# Fitting a minibinder to ribosomal protein bS16

A surface rich in charged and polar groups is a difficult thing to bind, because every group that gives up its water needs a suitable partner in return. The bacterial small ribosomal subunit protein bS16 posed that problem here for a 63-residue helical minibinder.

Target sequence: MALRIRLQRHGSVHNPMYRVVVAESTASRDGKFVENLGLYNPRPRGKDVATQINLERADYWLGVGALPTDTVKSVLKKARASQAK

Starting binder: GPPEKELESMSDNSLFDFLFPEIARAMEKYGDGVSFREAAEEVLEKYKNSPKAVAVLKKFFLQ

A model of the two together, with the target as the first chain:
């Protein structure tokens, strides 16, 4: 079984938000997932942050061979830059 | 929405799936856009009597 890290689209028509999830490659985009890693907000407003991602869990799944989509790679890069101390 | 007792029996993932649309509806309520954080805080107040819902909101939406 191949695991992927991908975005699930949520939010509203005017305010799209994404959940970053680990899922089996055969699962539908809106279907079951193994773990919810957090949120990606592509259009933050005011004091919003773009990412709220559990990077320790993301690193765990990457380490065991989960394959991120290209968009997730970009989101994780942004999260590491913005959530670092 | 489901009664508070039903929320307490839900997994974190099920609560996430229930609460996320609540936040989205709160963002749409005013037309010109409340920020995501403000909407999440409004949903937190709405479900403040459910400890599990509060925990999920803080864990996933209000870190």
């Amino acid at each position: 079984m191949a695991l992927r890290i991908r975005l699930q689209r949520h939010g509203s028509v005017h305010n799209p938000m994404y959940r970053v999830v680990v899922a089996e490659s055969t699962a539908s985009r809106d279907g079951k997932f193994v773990e919810n890693l957090g949120l990606y907000n592509p259009r933050p407003r005011g004091k919003d942050v773009a990412t709220q991602i559990n990077l320790e869990r993301a690193d765990y799944w990457l380490g065991v061979g989960a394959l991120p989509t290209d968009t997730v790679k970009s989101v994780l890069k942004k999260a590491r830059a913005s959530q670092a101390k | 929405g489901p009664p508070e007792k039903e929320l307490e029996s839900m997994s974190d993932n099920s609560l996430f799936d229930f609460l996320f649309p609540e936040i989205a509806r709160a963002m749409e309520k005013y037309g010109d856009g409340v920020s995501f954080r403000e909407a999440a805080e409004e949903v937190l107040e709405k479900y403040k009597n459910s400890p599990k819902a509060v925990a999920v909101l803080k864990k996933f939406f209000l870190q």

All structures were modelled, and each effect on binding was a computational judgment of the predicted interface, not a measurement. Each round changed the binder and was compared with the working design, the best sequence up to that point.

## The binder's helices and central loop

The starting binder had no reliable placement on the target, so its residues had no contacts to assign. Round 1 changed Asp32 to Asn and Ser35 to Thr in the central loop, Phe36 to Tyr in helix 3, and Phe60 to Ala in helix 4. The set was computed to be unfavorable. The variant also lacked a definite position, leaving no structural explanation.

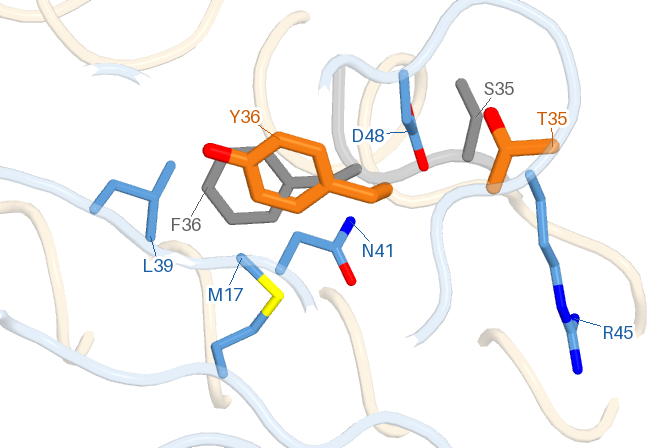
Phe36 to Tyr and Ser35 to Thr near target Met17, Arg45 and Asp48, with old side chains gray, new ones orange and target residues blue. In every panel, a dashed line is a polar contact in that particular model; the text follows the consensus of the predictions, so the two can differ.

Round 2 tried Ser35 to Thr alone. Predicted affinity was essentially unchanged, and the binding mode remained undefined.

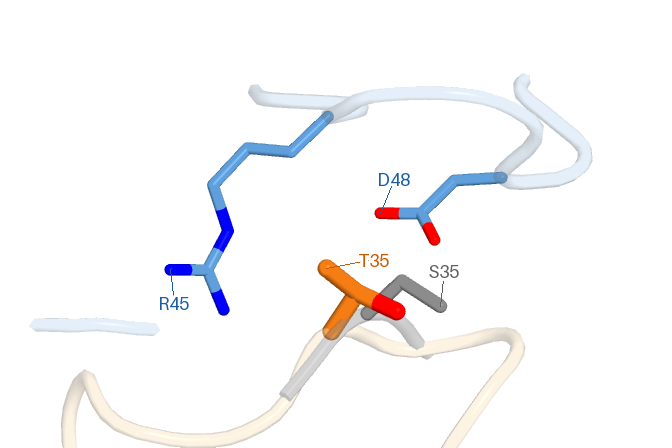
Ser35 to Thr, with target Arg45 and Asp48.

Round 3 changed Phe16 to Asp and Glu28 to Trp in helix 2, along with Phe60 to Trp and Phe61 to Arg. The combination was computed to be neutral. With neither design reliably placed, this said little about the individual positions.

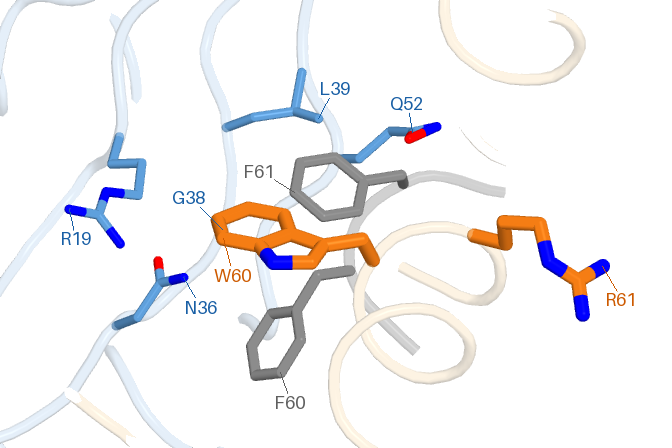
Phe60 to Trp and Phe61 to Arg, with target Gly38, Leu39 and Gln52.

In round 4, Phe16 went to Leu, Phe60 to Lys and Leu62 to Met. Predicted affinity was lower, again without a dependable complex to interpret.

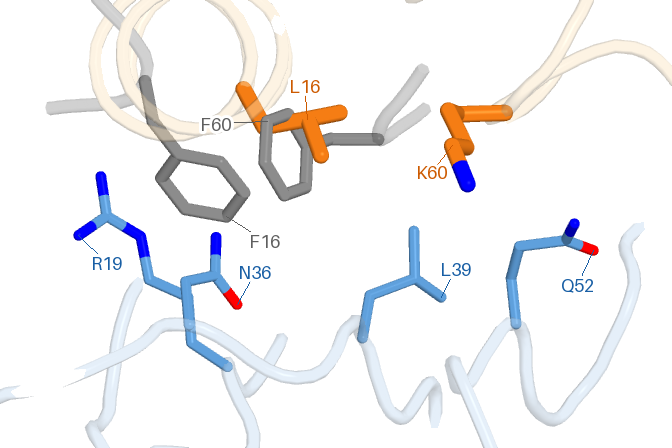
Phe16 to Leu and Phe60 to Lys, with target Arg19, Asn36, Leu39 and Gln52.

Round 5 returned to the starting sequence with Glu28 to Lys, Asp32 to Glu, Val34 to Ile and Phe36 to Leu. These were computed to be favorable, and the variant became the working design. It also had a defined interface. Lys28 lay against target Gly11 and Ser12, and the backbone of Ile34 hydrogen-bonded to target Asn15 and Arg45. Leu36 nestled among target Met17, Asn41, Asp48 and Val49, with a backbone hydrogen bond to Asp48, while Glu32 found no lasting partner. Leucine may have fitted where an aromatic ring could not, though no single change could be credited.

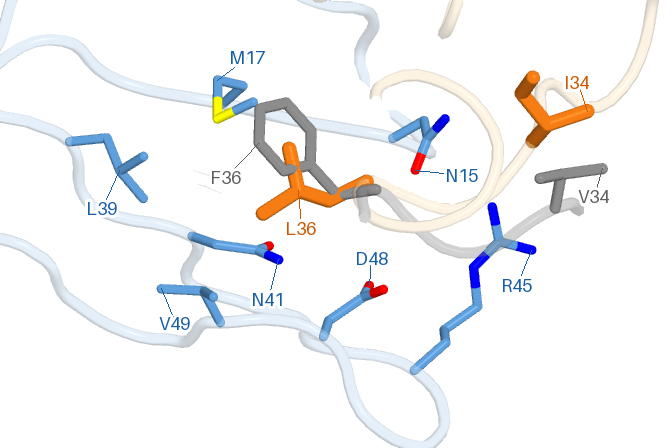
Phe36 to Leu and Val34 to Ile, with target Asn15, Met17, Asn41, Arg45 and Asp48.

## The target's strands and neighboring loops

Round 6 changed Phe16 to Trp, Phe20 to Ile and Arg37 to Tyr. Phe16 had covered target Arg19, Asn36, Gly38 and Leu39, and Phe20 had rested on target His10, Met17, Tyr18 and Arg19. Arg37 had touched target Lys47 and bonded to Asp48 through its backbone. Predicted affinity was much lower, and the binder could no longer be placed reliably. Altering both rings probably spoiled their fit against the strands.

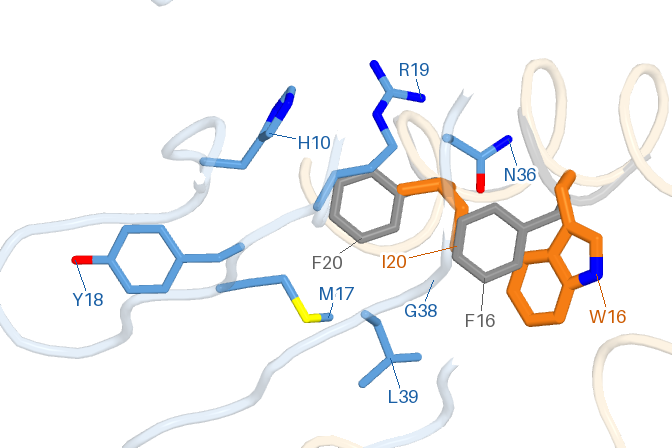
Phe20 to Ile and Phe16 to Trp, overlaid on the earlier pose, with target His10, Met17, Arg19 and Leu39.

Round 7 changed Gly33 to Lys, at a loop position that only grazed target Asn15 and Arg45. This was computed to be strongly unfavorable, and the defined binding mode disappeared. Glycine can adopt backbone angles that other residues resist, and the loop may have needed them. A long, positive side chain near target Arg45 could also have been unwelcome.

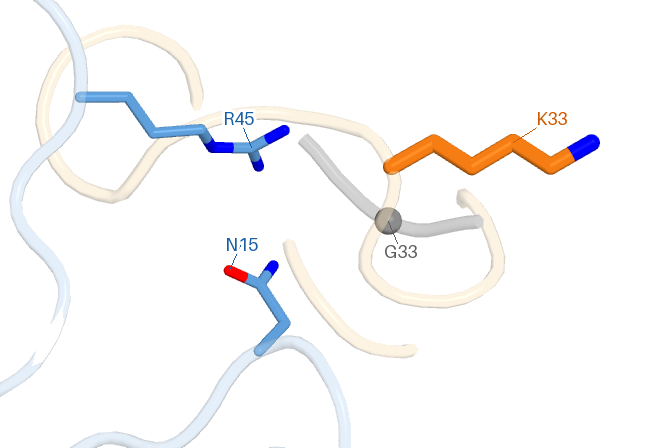
Gly33 to Lys, overlaid on the earlier pose, with target Asn15 and Arg45.

Lys28, lying against target Gly11 and Ser12, became Arg in round 8. Predicted affinity hardly moved, and Lys stayed. Arginine touched the same residues, suggesting that either long, basic side chain could serve.

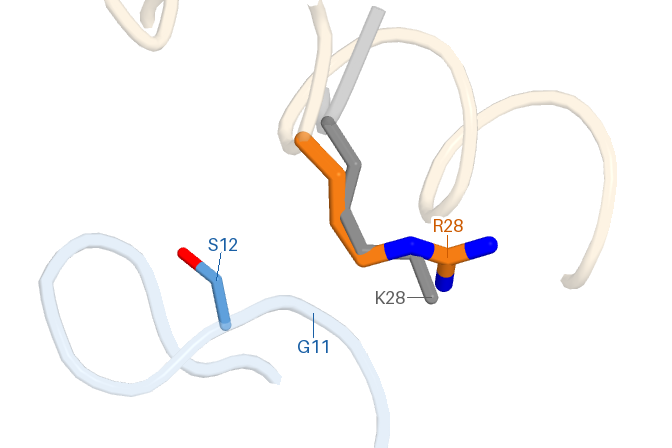
Lys28 to Arg, with target Gly11 and Ser12.

Round 9 changed Pro21 to Glu in helix 2, where the proline had made no consistent target contact. Predicted affinity was higher, and Glu21 joined the working design. It formed a salt bridge with target Arg19. In the binder's loop, the Gly31 backbone gained a hydrogen bond to target Asn15, while Glu32 reached target His14 and made a backbone bond to Arg45. Binder Phe16 lost touch with target Arg19 and Leu39, as did Leu36 with target Val49. The charge pair was a likely source of the gain, though removing proline may also have relaxed the helix.

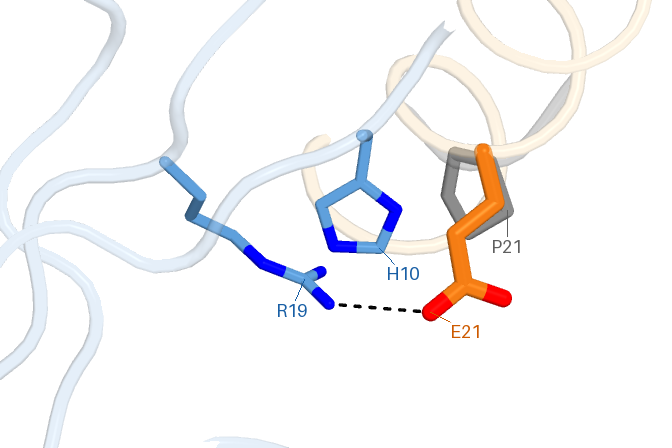
Pro21 to Glu, with target His10 and Arg19.

Round 10 combined Phe20 to Leu, Glu21 to Asp, Ile23 to Leu and Leu36 to Ala. Phe20 had spanned the target's strands from His10 to Leu39, Glu21 had paired with target Arg19, and Ile23 had touched target Met17. Leu36 had contacted target Leu39, Asn41 and Asp48. The set was computed to be highly unfavorable, with no trustworthy placement. Shrinking the hydrophobic side chains and shortening the acid plausibly weakened several anchors at once.

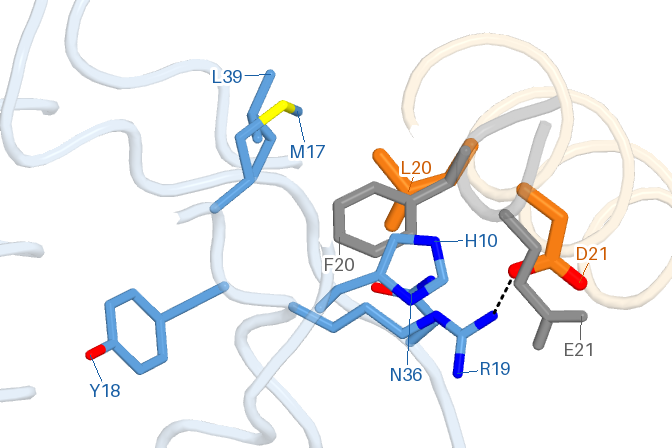
Phe20 to Leu and Glu21 to Asp, with target His10, Met17, Tyr18 and Arg19.

## Helix 3 and the loop leading into it

Round 11 changed only Leu36 to Pro. The leucine had sat against target Leu39, Asn41 and Asp48, with its backbone bonded to Asp48. Predicted affinity was lower. Proline touched only target Met17, and binder Met27 and Gly31 lost their backbone bonds to target Asn15. New contacts elsewhere, including a hydrogen bond from binder Asn13 to the backbone of target Asn36, evidently did not compensate. Proline lacks both leucine's reach and a backbone NH, and either could have mattered.

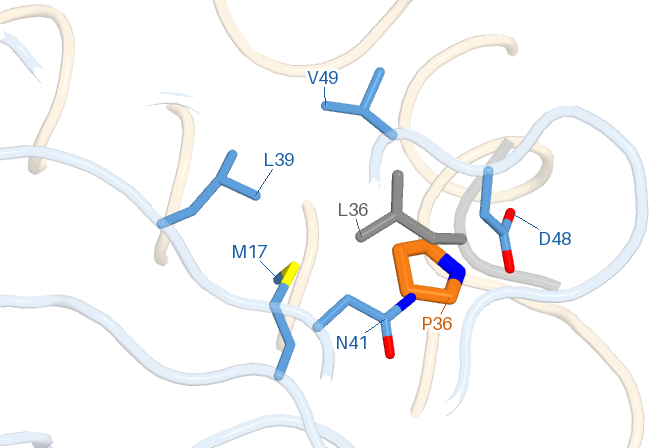
Leu36 to Pro, with target Met17, Leu39, Asn41 and Asp48.

Round 12 changed Glu21 to Leu, Glu32 to Lys, Ser35 to Gln and Leu36 to Ile. Glu21 had paired with target Arg19, and Glu32 had engaged target His14 and Arg45. Ser35 had touched target Arg45 and hydrogen-bonded to Asp48, beside the contacts of Leu36. Together the changes were computed to be unfavorable. Leu21, Lys32 and Gln35 merely brushed the target, while Ile36 reached target Met17 and Asn41 without bonding to Asp48. The lost salt bridge and hydrogen bonds probably all contributed.

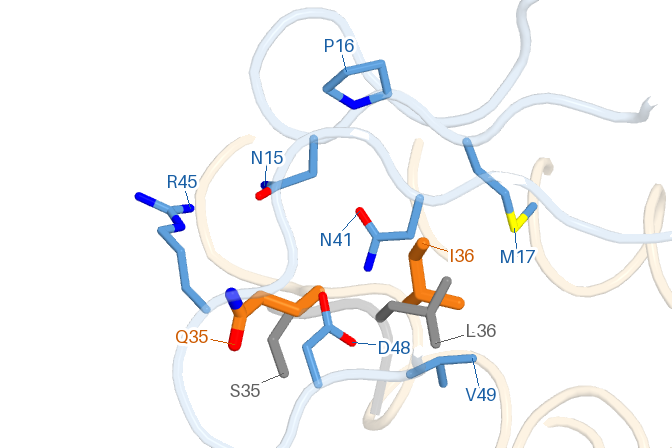
Leu36 to Ile and Ser35 to Gln, with target Met17, Asn41, Arg45 and Asp48.

Round 13 changed Met27 to Gln, Lys28 to Glu and Glu32 to Asp. Met27 had contacted target Asn15 and Met17, Lys28 had touched target Gly11, and Glu32 had engaged target His14 and Arg45. Predicted affinity was far lower, and the binder's position became uncertain. Positions 28 and 32 had reverted to their starting residues, so undoing part of round 5 may have hurt, as may making position 27 polar.

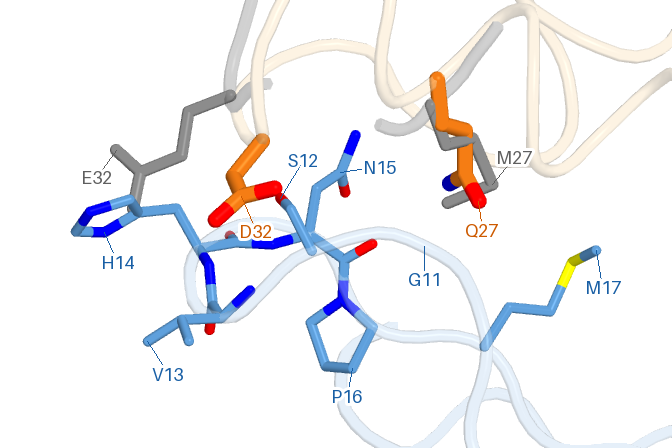
Glu32 to Asp and Met27 to Gln, overlaid on the earlier pose, with target Gly11, His14, Asn15 and Met17.

In round 14, Glu21 went to Tyr, Lys28 to Asn and Gly31 to Tyr. The old residues had contacted target Arg19, Gly11 and Asn15, respectively, Gly31 through its backbone. This was computed to be very unfavorable and left no dependable complex. Tyrosine could not replace the charge at position 21, and it may have distorted the loop at position 31.

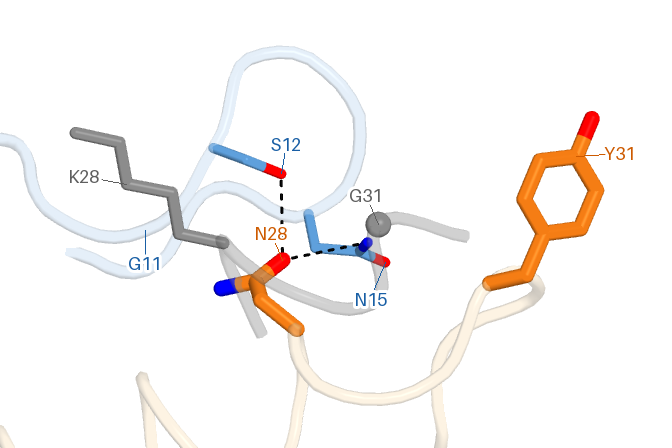
Lys28 to Asn and Gly31 to Tyr, with target Gly11, Ser12 and Asn15.

Round 15 tested Arg37 to Tyr alone. The arginine had touched target Lys47 and Asp48, with a backbone bond to the latter. Predicted affinity was about the same, and Arg was retained. Tyrosine preserved the Lys47 contact and the bond, suggesting that the main chain mattered most here. This also pointed to the changes at Phe16 and Phe20 as the likelier trouble in round 6.

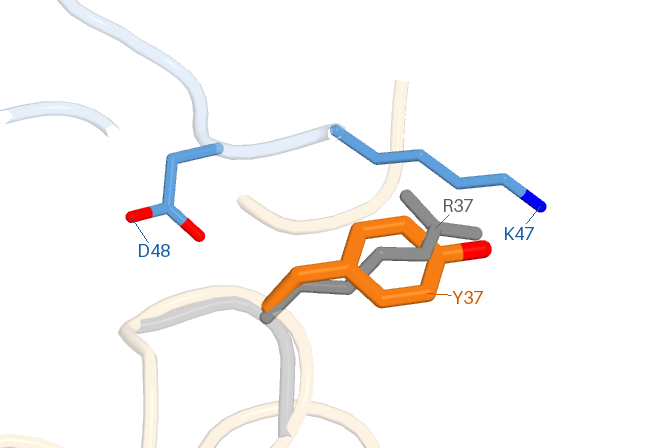
Arg37 to Tyr, with target Lys47 and Asp48.

## The edges of the interface

Round 16 changed Met27 to Ile. The methionine had lain against target Asn15 and Met17, with a backbone bond to Asn15. The change was computed to be favorable and was carried forward. Ile27 contacted target Gly11 and Asn15, giving up the bond and the Met17 contact, while binder Phe16 regained target Arg19. A shorter, stiffer hydrophobic side chain may have seated the helix better, but the contacts alone did not explain the gain.

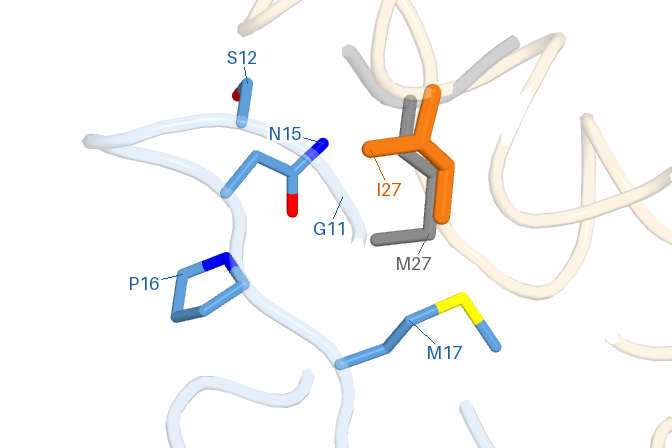
Met27 to Ile, with target Gly11, Asn15 and Met17.

Round 17 changed Ser35 to Thr, Lys59 to Arg and Phe60 to Tyr. Ser35 had rested on target Arg45, Lys59 had skimmed target Gln52, and Phe60 had leaned against that same glutamine. Predicted affinity was higher, so all three entered the working design. Thr35 kept the Arg45 contact, Arg59 lightly touched target Gln52 and Asn54, and Tyr60 covered target Gly38 as well as Gln52. Glycine leaves room for a ring to lie close to the strand, so Tyr60 was a plausible contributor, though it was never tested alone.

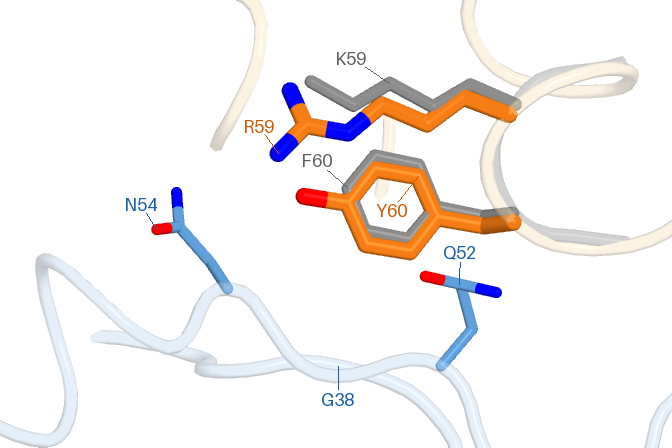
Phe60 to Tyr and Lys59 to Arg, with target Gly38, Gln52 and Asn54.

Round 18 changed Ile23 to Tyr, Lys28 to Leu and Glu32 to Arg. Ile23 had touched target Met17, Lys28 had by then only brushed target Gly11 and Ser12, and Glu32 had engaged target His14 and Arg45. Predicted affinity was much lower, and no reliable placement remained. Crowding at target Met17 or a positive charge near target Arg45 could have been responsible.

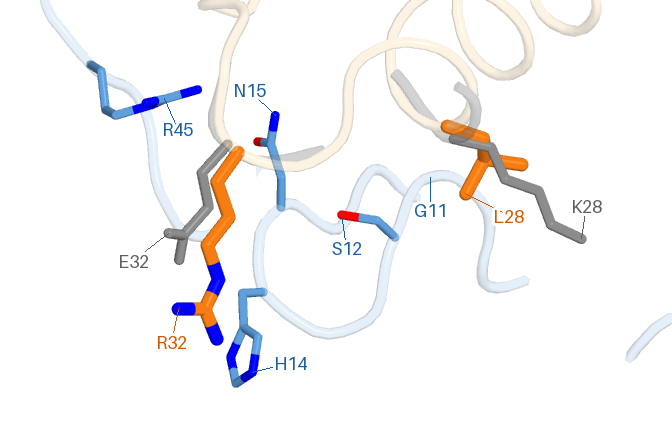
Glu32 to Arg and Lys28 to Leu, overlaid on the earlier pose, with target Gly11, Ser12, His14 and Arg45.

## What the target asked of a binder

The best design came from round 17 and carried the changes of rounds 5, 9, 16 and 17. Its predicted affinity was far higher than the starting binder's, and its interface was modelled with confidence.

Final binder: GPPEKELESMSDNSLFDFLFEEIARAIKKYGEGITLREAAEEVLEKYKNSPKAVAVLKRYFLQ

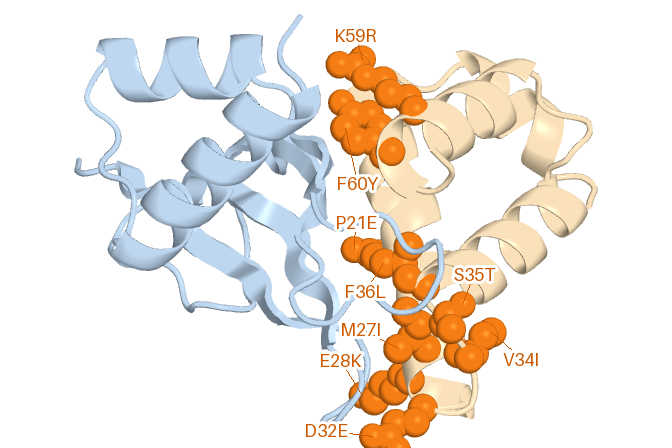
The final complex, with the target pale blue, the binder pale orange and side chains that differ from the start as orange spheres.

The predictions favored a hydrophobic face on helix 2, with Phe16 and Phe20 across the target's strands, Ile23 on target Met17, and Ile27 by target Gly11 and Asn15. Beside that face, binder Asp17 and Glu21 paired with target Arg19, and binder Asn13 and Asp17 hydrogen-bonded to target Asn36.

The loop and helix 3 bound largely through their backbone, with binder residues 31, 32 and 34 meeting target Asn15 or Arg45, and 36 and 37 meeting target Asp48. Here the predictions favored glycine at 33 and leucine at 36, against target Met17, Leu39 and Asn41. Position 37 accepted Arg or Tyr, and position 28 accepted Lys or Arg. In helix 4, the aromatic rings of Tyr60 and Phe61 covered target Gly38, Gln52 and Leu39.

The clearest things to avoid, by these predictions, were lysine at 33 and proline at 21 or 36. Replacing Phe20, Glu21 or Glu32 was also disfavored, although that evidence came only from rounds with several changes.